Scientist: The target is a DUF7041 domain-containing protein from Bilateria, possibly just one domain of it, and the starting design is a 76-residue minibinder. How do they sit together?

Target: MHAVALKLPEFWQEHAAVWFAQAEAQFALRGITQEDTKYFYVVAALNSSTASRVLSLLQDPPEDDKYLALKQLLLETFELSEPERARKLLTLPGWGILNRRS

Starting design: SAARRYAIRVLRALAKGDLAGVEKQARQIHATLLENVEALEAEGREPMSVEEFLRLFARAMGMSEEEIEEFLREVQ

A model of the two together, with the target as the first chain:
Amino acid sequence: MHAVALKLPEFWQEHAAVWFAQAEAQFALRGITQEDTKYFYVVAALNSSTASRVLSLLQDPPEDDKYLALKQLLLETFELSEPERARKLLTLPGWGILNRRS
Amino acid sequence: SAARRYAIRVLRALAKGDLAGVEKQARQIHATLLENVEALEAEGREPMSVEEFLRLFARAMGMSEEEIEEFLREVQ
Repeated sequence: MHAVALKLPEFWQEHAAVWFAQAEAQFALRGITQEDTKYFYVVAALNSSTASRVLSLLQDPPEDDKYLALKQLLLETFELSEPERARKLLTLPGWGILNRRS
Repeated sequence: SAARRYAIRVLRALAKGDLAGVEKQARQIHATLLENVEALEAEGREPMSVEEFLRLFARAMGMSEEEIEEFLREVQ
């Protein structure tokens, strides 16, 4: 029986980008690749304050790309970044290019 | 950038094992890594590589492979 789940720290509003960087490193080490699985771990790490800020997504998540949607919303809500930093994050493996104008 | 500078401080603290005086977030990462290693060992699985975690974390923050190798040389 493989009962032990991955443990992540509680989400950090003040360092959202850094929180996702460490979470994704831990996902990769455990071979966690599926959007729905990643989504579950992120939701479980939110406290009530954070969850209330993104409640509309949590109540009606998209059918596809749940993790990407939640990640982008949390970053937009808590980690305001200049277009340059958002573009740099989008060049990481698996993200594609959404906006290259700065 | 502020986020990148913060991430480098966290990476350095984790790599050296010196958690005194570091931000709460670095201590939380360290604690959860230890719990995850213990959980894998209890299931008879290979422990997680701290070095590979640090590489993955640094990549996620946008460091180039050259920057990552230089960082790892500096903290060893």

Colleague: Every structure and binding outcome here is predicted, with nothing measured. The binder's third helix lays F53, L56, F57, A60 and M61 along a target helix, from V18 to L29. Its second helix follows a target loop containing V4, K7, P9 and W12, with binder N36 hydrogen bonding to the target's K7 backbone and Q26. From the first helix, Y6 reaches target H15 and V18.

Scientist: What does N36->A + F57->Y do to the binder?

Colleague: It is strongly disfavored by the calculation, and the binder cannot be placed reliably. Alanine cannot make N36's hydrogen bonds, while tyrosine adds a hydroxyl where F57 meets the target's V18, A21 and Q22. Either mutation could be responsible, so we keep the starting design.

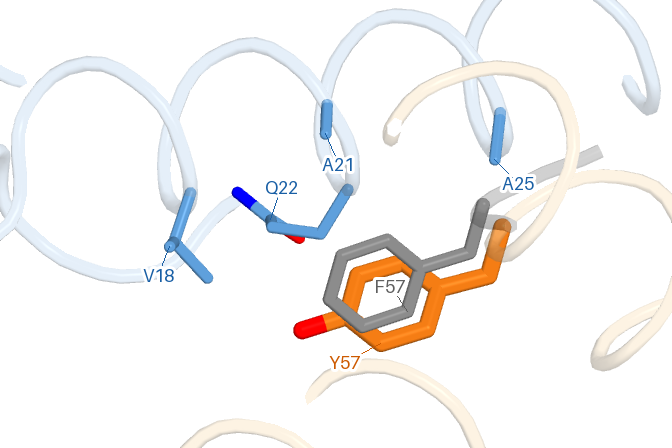
F57->Y near target V18, A21, Q22 and A25, with the variant laid onto the earlier design's pose, the old side chain gray, the new one orange and target residues blue. Throughout, dashed lines are the polar contacts of just the one model drawn; the discussion ignores those that don't recur across predictions.

Scientist: And F53->L alone?

Colleague: The modelled interaction gets much weaker, again without a trustworthy pose. F53 lies across target Q22, A25, Q26 and L29. Leucine is still hydrophobic, so the broad, flat ring itself probably matters.

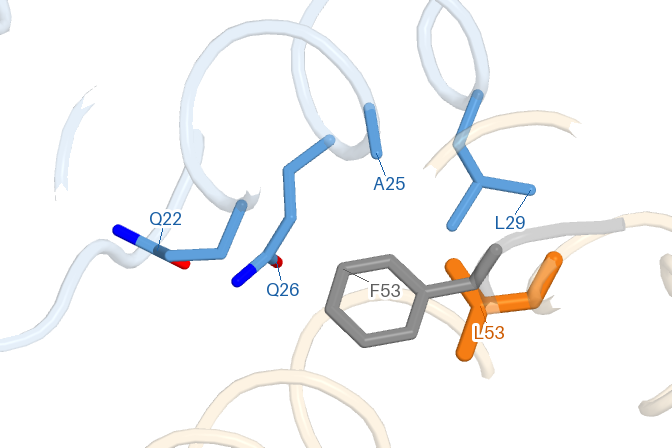
F53->L beside target Q22, A25, Q26 and L29.

Scientist: How about V22->L + L56->V?

Colleague: That variant is expected to enhance affinity and becomes the best design so far. Binder position 22 has no lasting contact either way. L56 touches target A25, A28 and L29, whereas valine touches only A25. Meanwhile, the binder's N36 gains a hydrogen bond to target R30, and V37 meets target L29 as F53 leaves it. The helices may settle differently, but neither mutation can be credited alone.

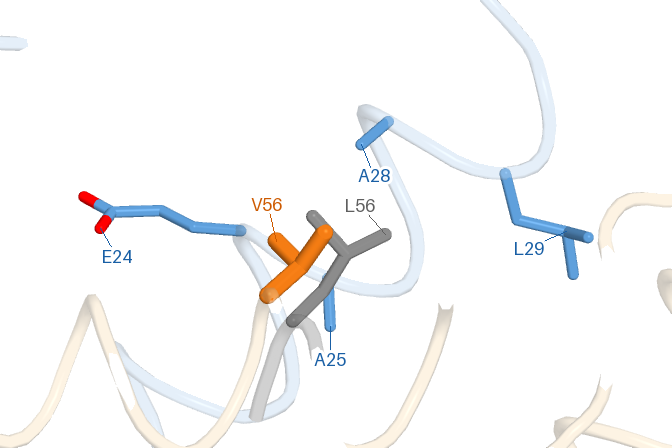
L56->V near target E24, A25, A28 and L29.

Scientist: Building on that, what about V37->F + F57->L?

Colleague: The calculation disfavors it heavily and finds no dependable pose. A ring at 37 might crowd target L29, and leucine at 57 might cover target V18, A21 and Q22 less well. Both are guesses, and neither mutation stays.

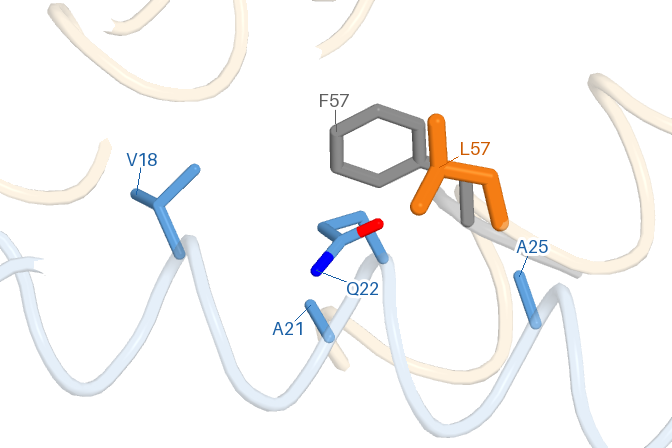
F57->L alongside target V18, A21, Q22 and A25.

Scientist: What happens with Q25->R + A42->R?

Colleague: The modelled interaction gets stronger, and both are carried forward. On the binder's second helix, Q25 lies against target W12 and H15. Arginine keeps W12 and trades H15 for a salt bridge with E14. R42 only grazes target V4, and binder Q28 loses target P9. The salt bridge is a plausible explanation, though this pair doesn't isolate it.

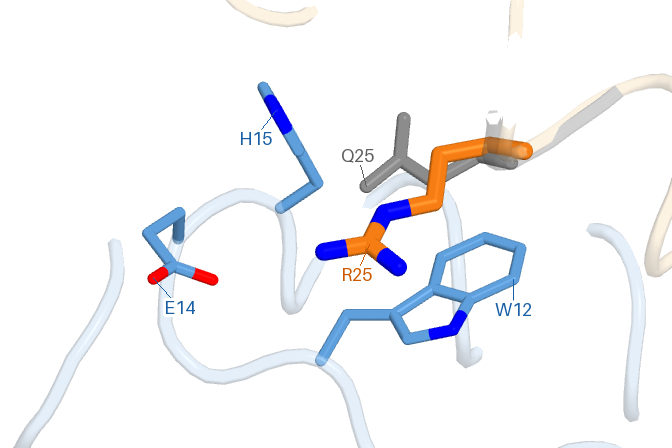
Q25->R with target W12, E14 and H15.

Scientist: Then L33->Y?

Colleague: It is favored by the calculation and joins the best design so far. Leucine only brushes target Q26 and L29, while tyrosine rests against L29, probably filling the space better. Binder T32 exchanges its hydrogen bond to target Q26 for packing, and binder R45 is no longer close to the like-charged target R30, which may also help.

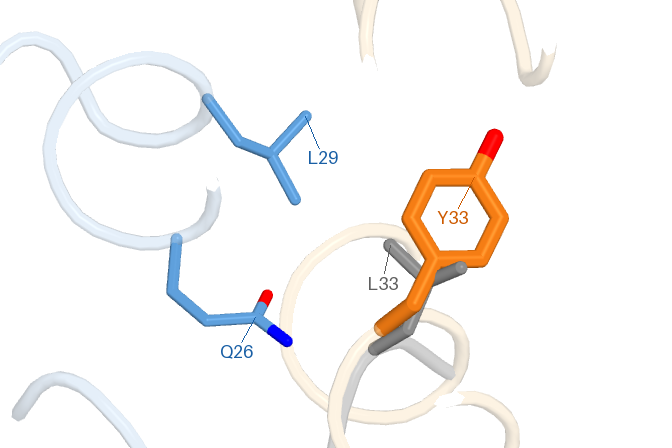
L33->Y next to target Q26 and L29.

Scientist: How does E43->S + M48->D fare?

Colleague: It is expected to reduce affinity sharply. Position 43 makes only glancing contact with either side chain. M48, in a binder loop, covers target A28 and L29; aspartate keeps only L29 and puts a charge beside that nonpolar residue, which is probably costly. The binder's Q28, T32 and Y33 also lose packing. New contacts, including a salt bridge from binder E35 to target K7, don't compensate.

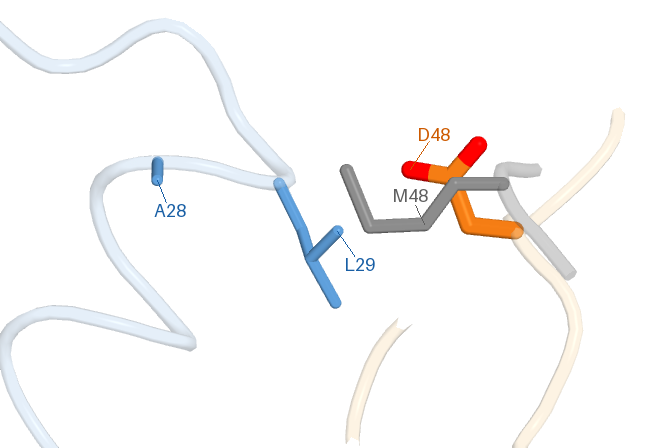
M48->D by target A28 and L29.

Scientist: What about A31->R + L40->A?

Colleague: The modelled interaction gets far weaker. Binder position 31 stays clear of the target. L40 sits against target L29 and R30, and alanine reaches neither, although binder N36 picks up L29. The missing leucine is the likelier cause.

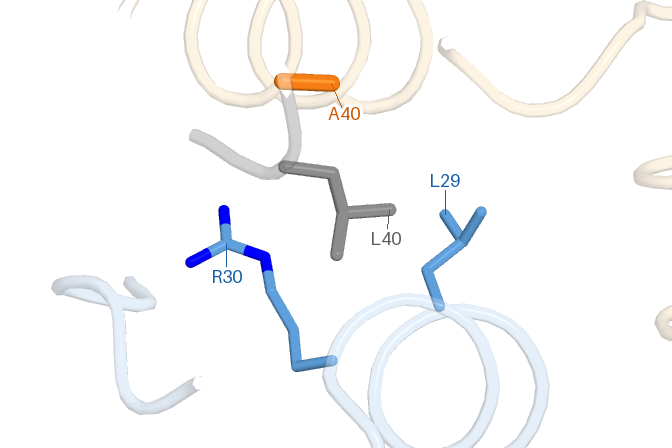
L40->A facing target L29 and R30.

Scientist: And I29->V + M61->W?

Colleague: This variant is disfavored by the calculation. The binder's 29 still meets target W12 and Q22, and its 61 still meets A17, V18 and A21. Elsewhere, binder Q28 loses target W12 and M48 loses A28, while N36 gains L29. The smaller valine or bulkier tryptophan may disturb the fit, but the contacts don't say which.

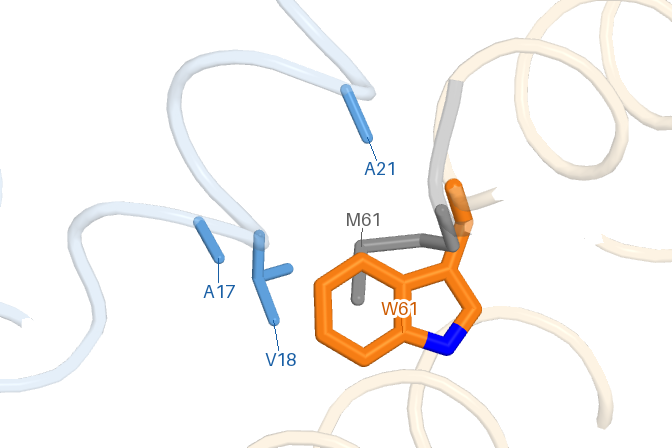
M61->W against target A17, V18 and A21.

Scientist: What does F57->I do by itself?

Colleague: It is expected to reduce affinity. Isoleucine keeps target A21 and Q22 and adds A25, but gives up V18. I infer that phenylalanine spans this patch better. The tyrosine and leucine variants fit that reading, though each carries another mutation.

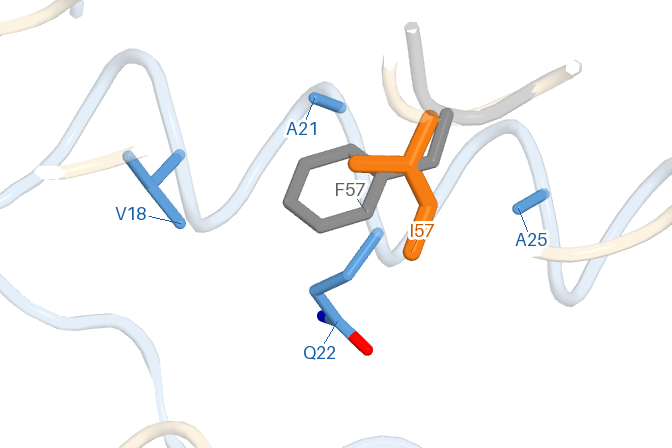
F57->I among target V18, A21, Q22 and A25.

Scientist: How about A3->S + A31->R?

Colleague: The modelled interaction is essentially unchanged, so neither is kept. On the binder's first helix, A3 skims target A17, V18 and E79, and serine forms a hydrogen bond with E79. R31 again stays off the target. An exposed hydrogen bond may gain little over bonding to water.

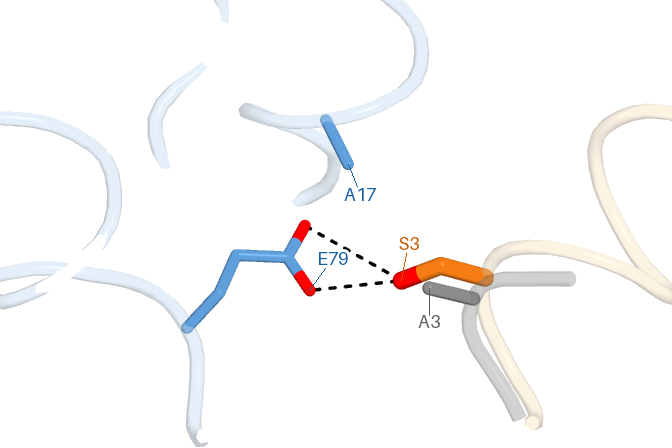
A3->S near target A17 and E79.

Scientist: And F53->K?

Colleague: Predicted affinity drops steeply, with no reliable placement of the binder. In the best design so far, F53 rests on target A25 and Q26. Lysine swaps the ring for a flexible, charged chain. Since leucine also does badly, charge is unlikely to be the whole explanation.

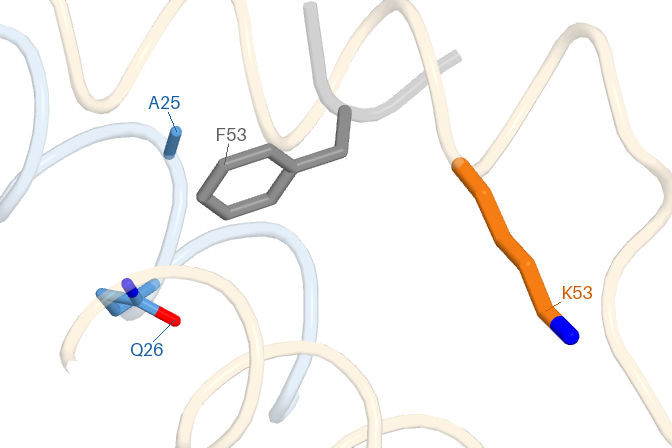
F53->K near target A25 and Q26, with the variant laid onto the earlier design's pose.

Scientist: What comes of Q28->L + I29->L?

Colleague: It is strongly disfavored by the calculation. Both original binder residues contact target W12, and neither leucine does: 28 just brushes target P9, and 29 retains only Q22. Binder M61 also loses target A17, while R25 gains H15 and E43 gains V4. Uncovering the tryptophan probably outweighs those gains, though the mutations' shares are unknown.

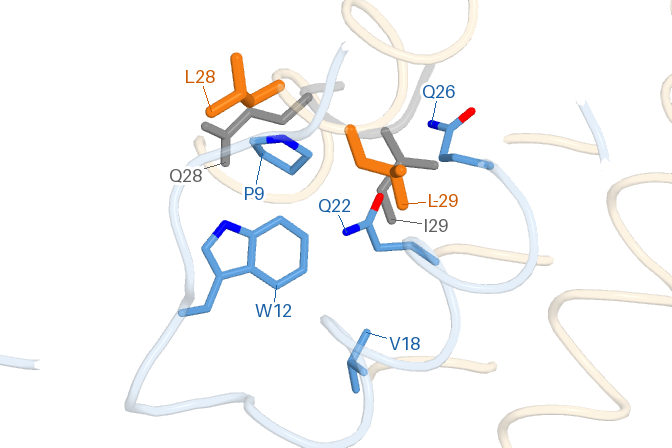
Q28->L and I29->L with target P9, W12, V18, Q22 and Q26.

Scientist: What about Y6->H + R25->M?

Colleague: The modelled interaction gets weaker. Histidine at 6 keeps target H15 but loses V18. Methionine at 25 touches target W12 and H15 but cannot form the salt bridge with E14. Either loss could account for it.

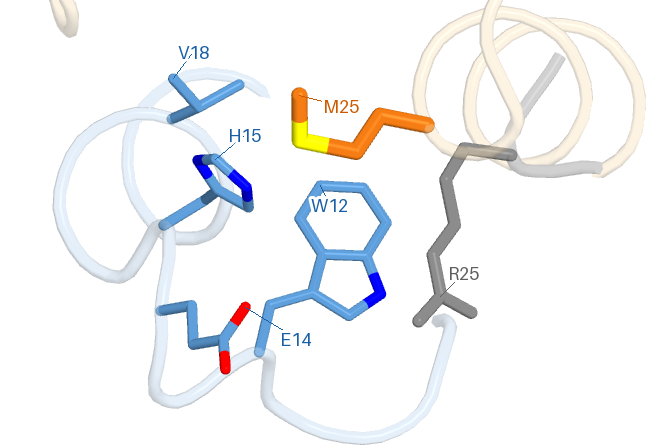
R25->M near target W12, E14, H15 and V18.

Scientist: And A31->R on its own?

Colleague: The calculation is about indifferent, and we leave it out. Neither side chain engages the target. That points to L40->A as the source of the large drop when those mutations are combined.

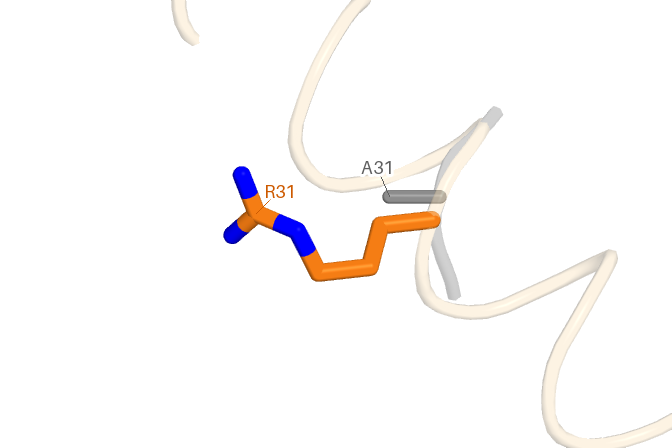
A31->R, with no target residue near enough to be drawn.

Scientist: How does R25->V do?

Colleague: It is expected to reduce affinity. Valine contacts target W12 and H15, but the salt bridge to E14 is gone. With no other mutation involved, this supports arginine's value here, probably through its charge and reach.

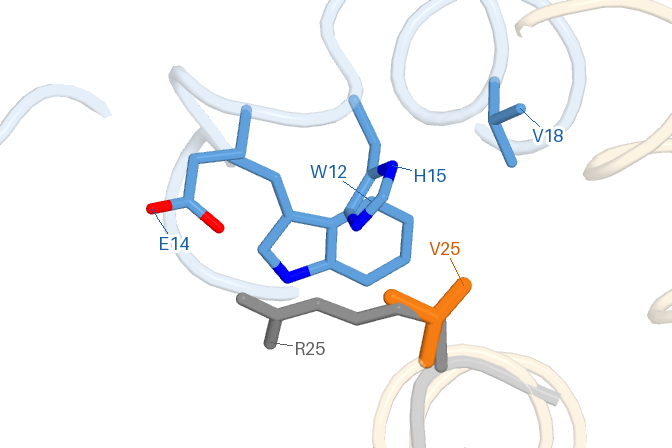
R25->V beside target W12, E14, H15 and V18.

Scientist: What about L11->M?

Colleague: Predicted affinity stays about level, so leucine remains. This position on the binder's first helix makes no consistent contact with the target before or after.

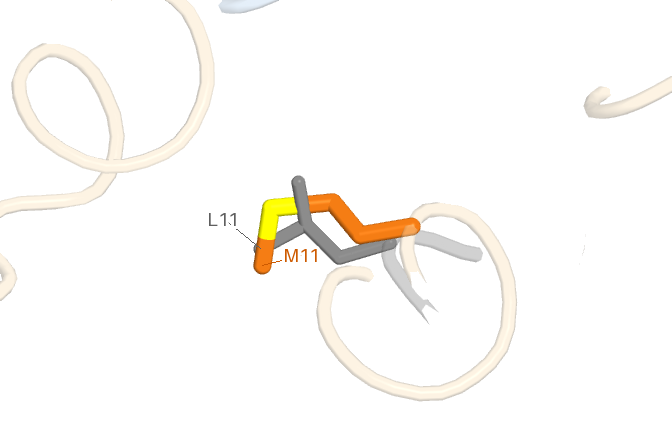
L11->M, with no target residue within drawing range.

Scientist: And R25->H?

Colleague: That is disfavored by the calculation. Like methionine and valine, histidine touches target W12 and H15 without bridging to E14; it is shorter than arginine and usually neutral. Binder E35 gains a salt bridge with target K7, but that doesn't make up the difference.

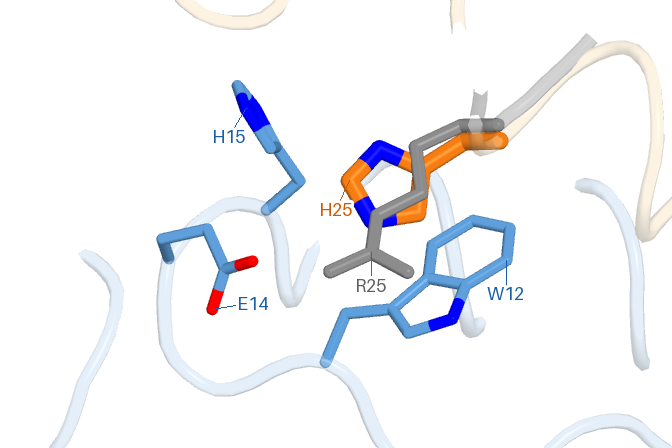
R25->H with target W12, E14 and H15.

Scientist: So which design comes out best overall?

Colleague: The one carrying V22->L + Q25->R + L33->Y + A42->R + L56->V. Its modelled interaction is far stronger than the starting design's, and its interface is predicted with confidence.

Final design: SAARRYAIRVLRALAKGDLAGLEKRARQIHATYLENVEALEREGREPMSVEEFLRVFARAMGMSEEEIEEFLREVQ

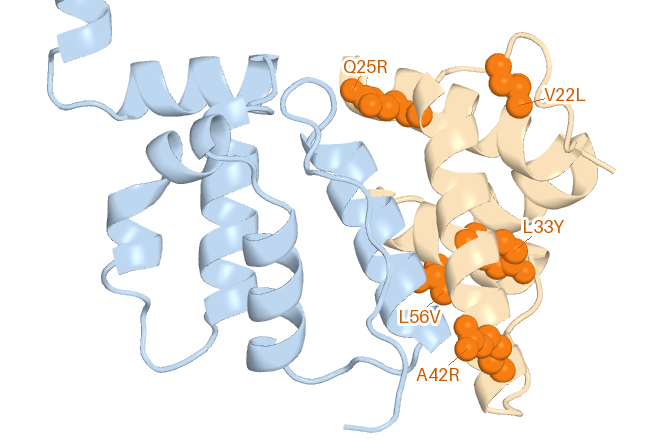
The whole final complex, with the target pale blue, the binder pale orange and side chains that differ from the start as orange spheres.

Scientist: What does this target want from a binder?

Colleague: The predictions favor well-fitted nonpolar cover along its helix. That means phenylalanines at binder positions 53 and 57, over target A25 and Q26 and over V18, A21 and Q22, respectively. Around target L29, they favor tyrosine at 33 and leucine at 40, with V37 and M48 alongside. At the target's W12 and E14, they favor arginine at 25, which offers both packing and a salt bridge.

On less direct evidence, they favor keeping binder Q28 and I29 against target W12, Y6 and M61 against V18, and N36 hydrogen bonded to the K7 backbone, Q26 and R30. They argue against replacing those phenylalanines with aliphatic side chains, shortening L40 or removing the charge at 25, and probably against an acid at 48. The mutations at binder positions 11 and 31, away from the interface, make little predicted difference.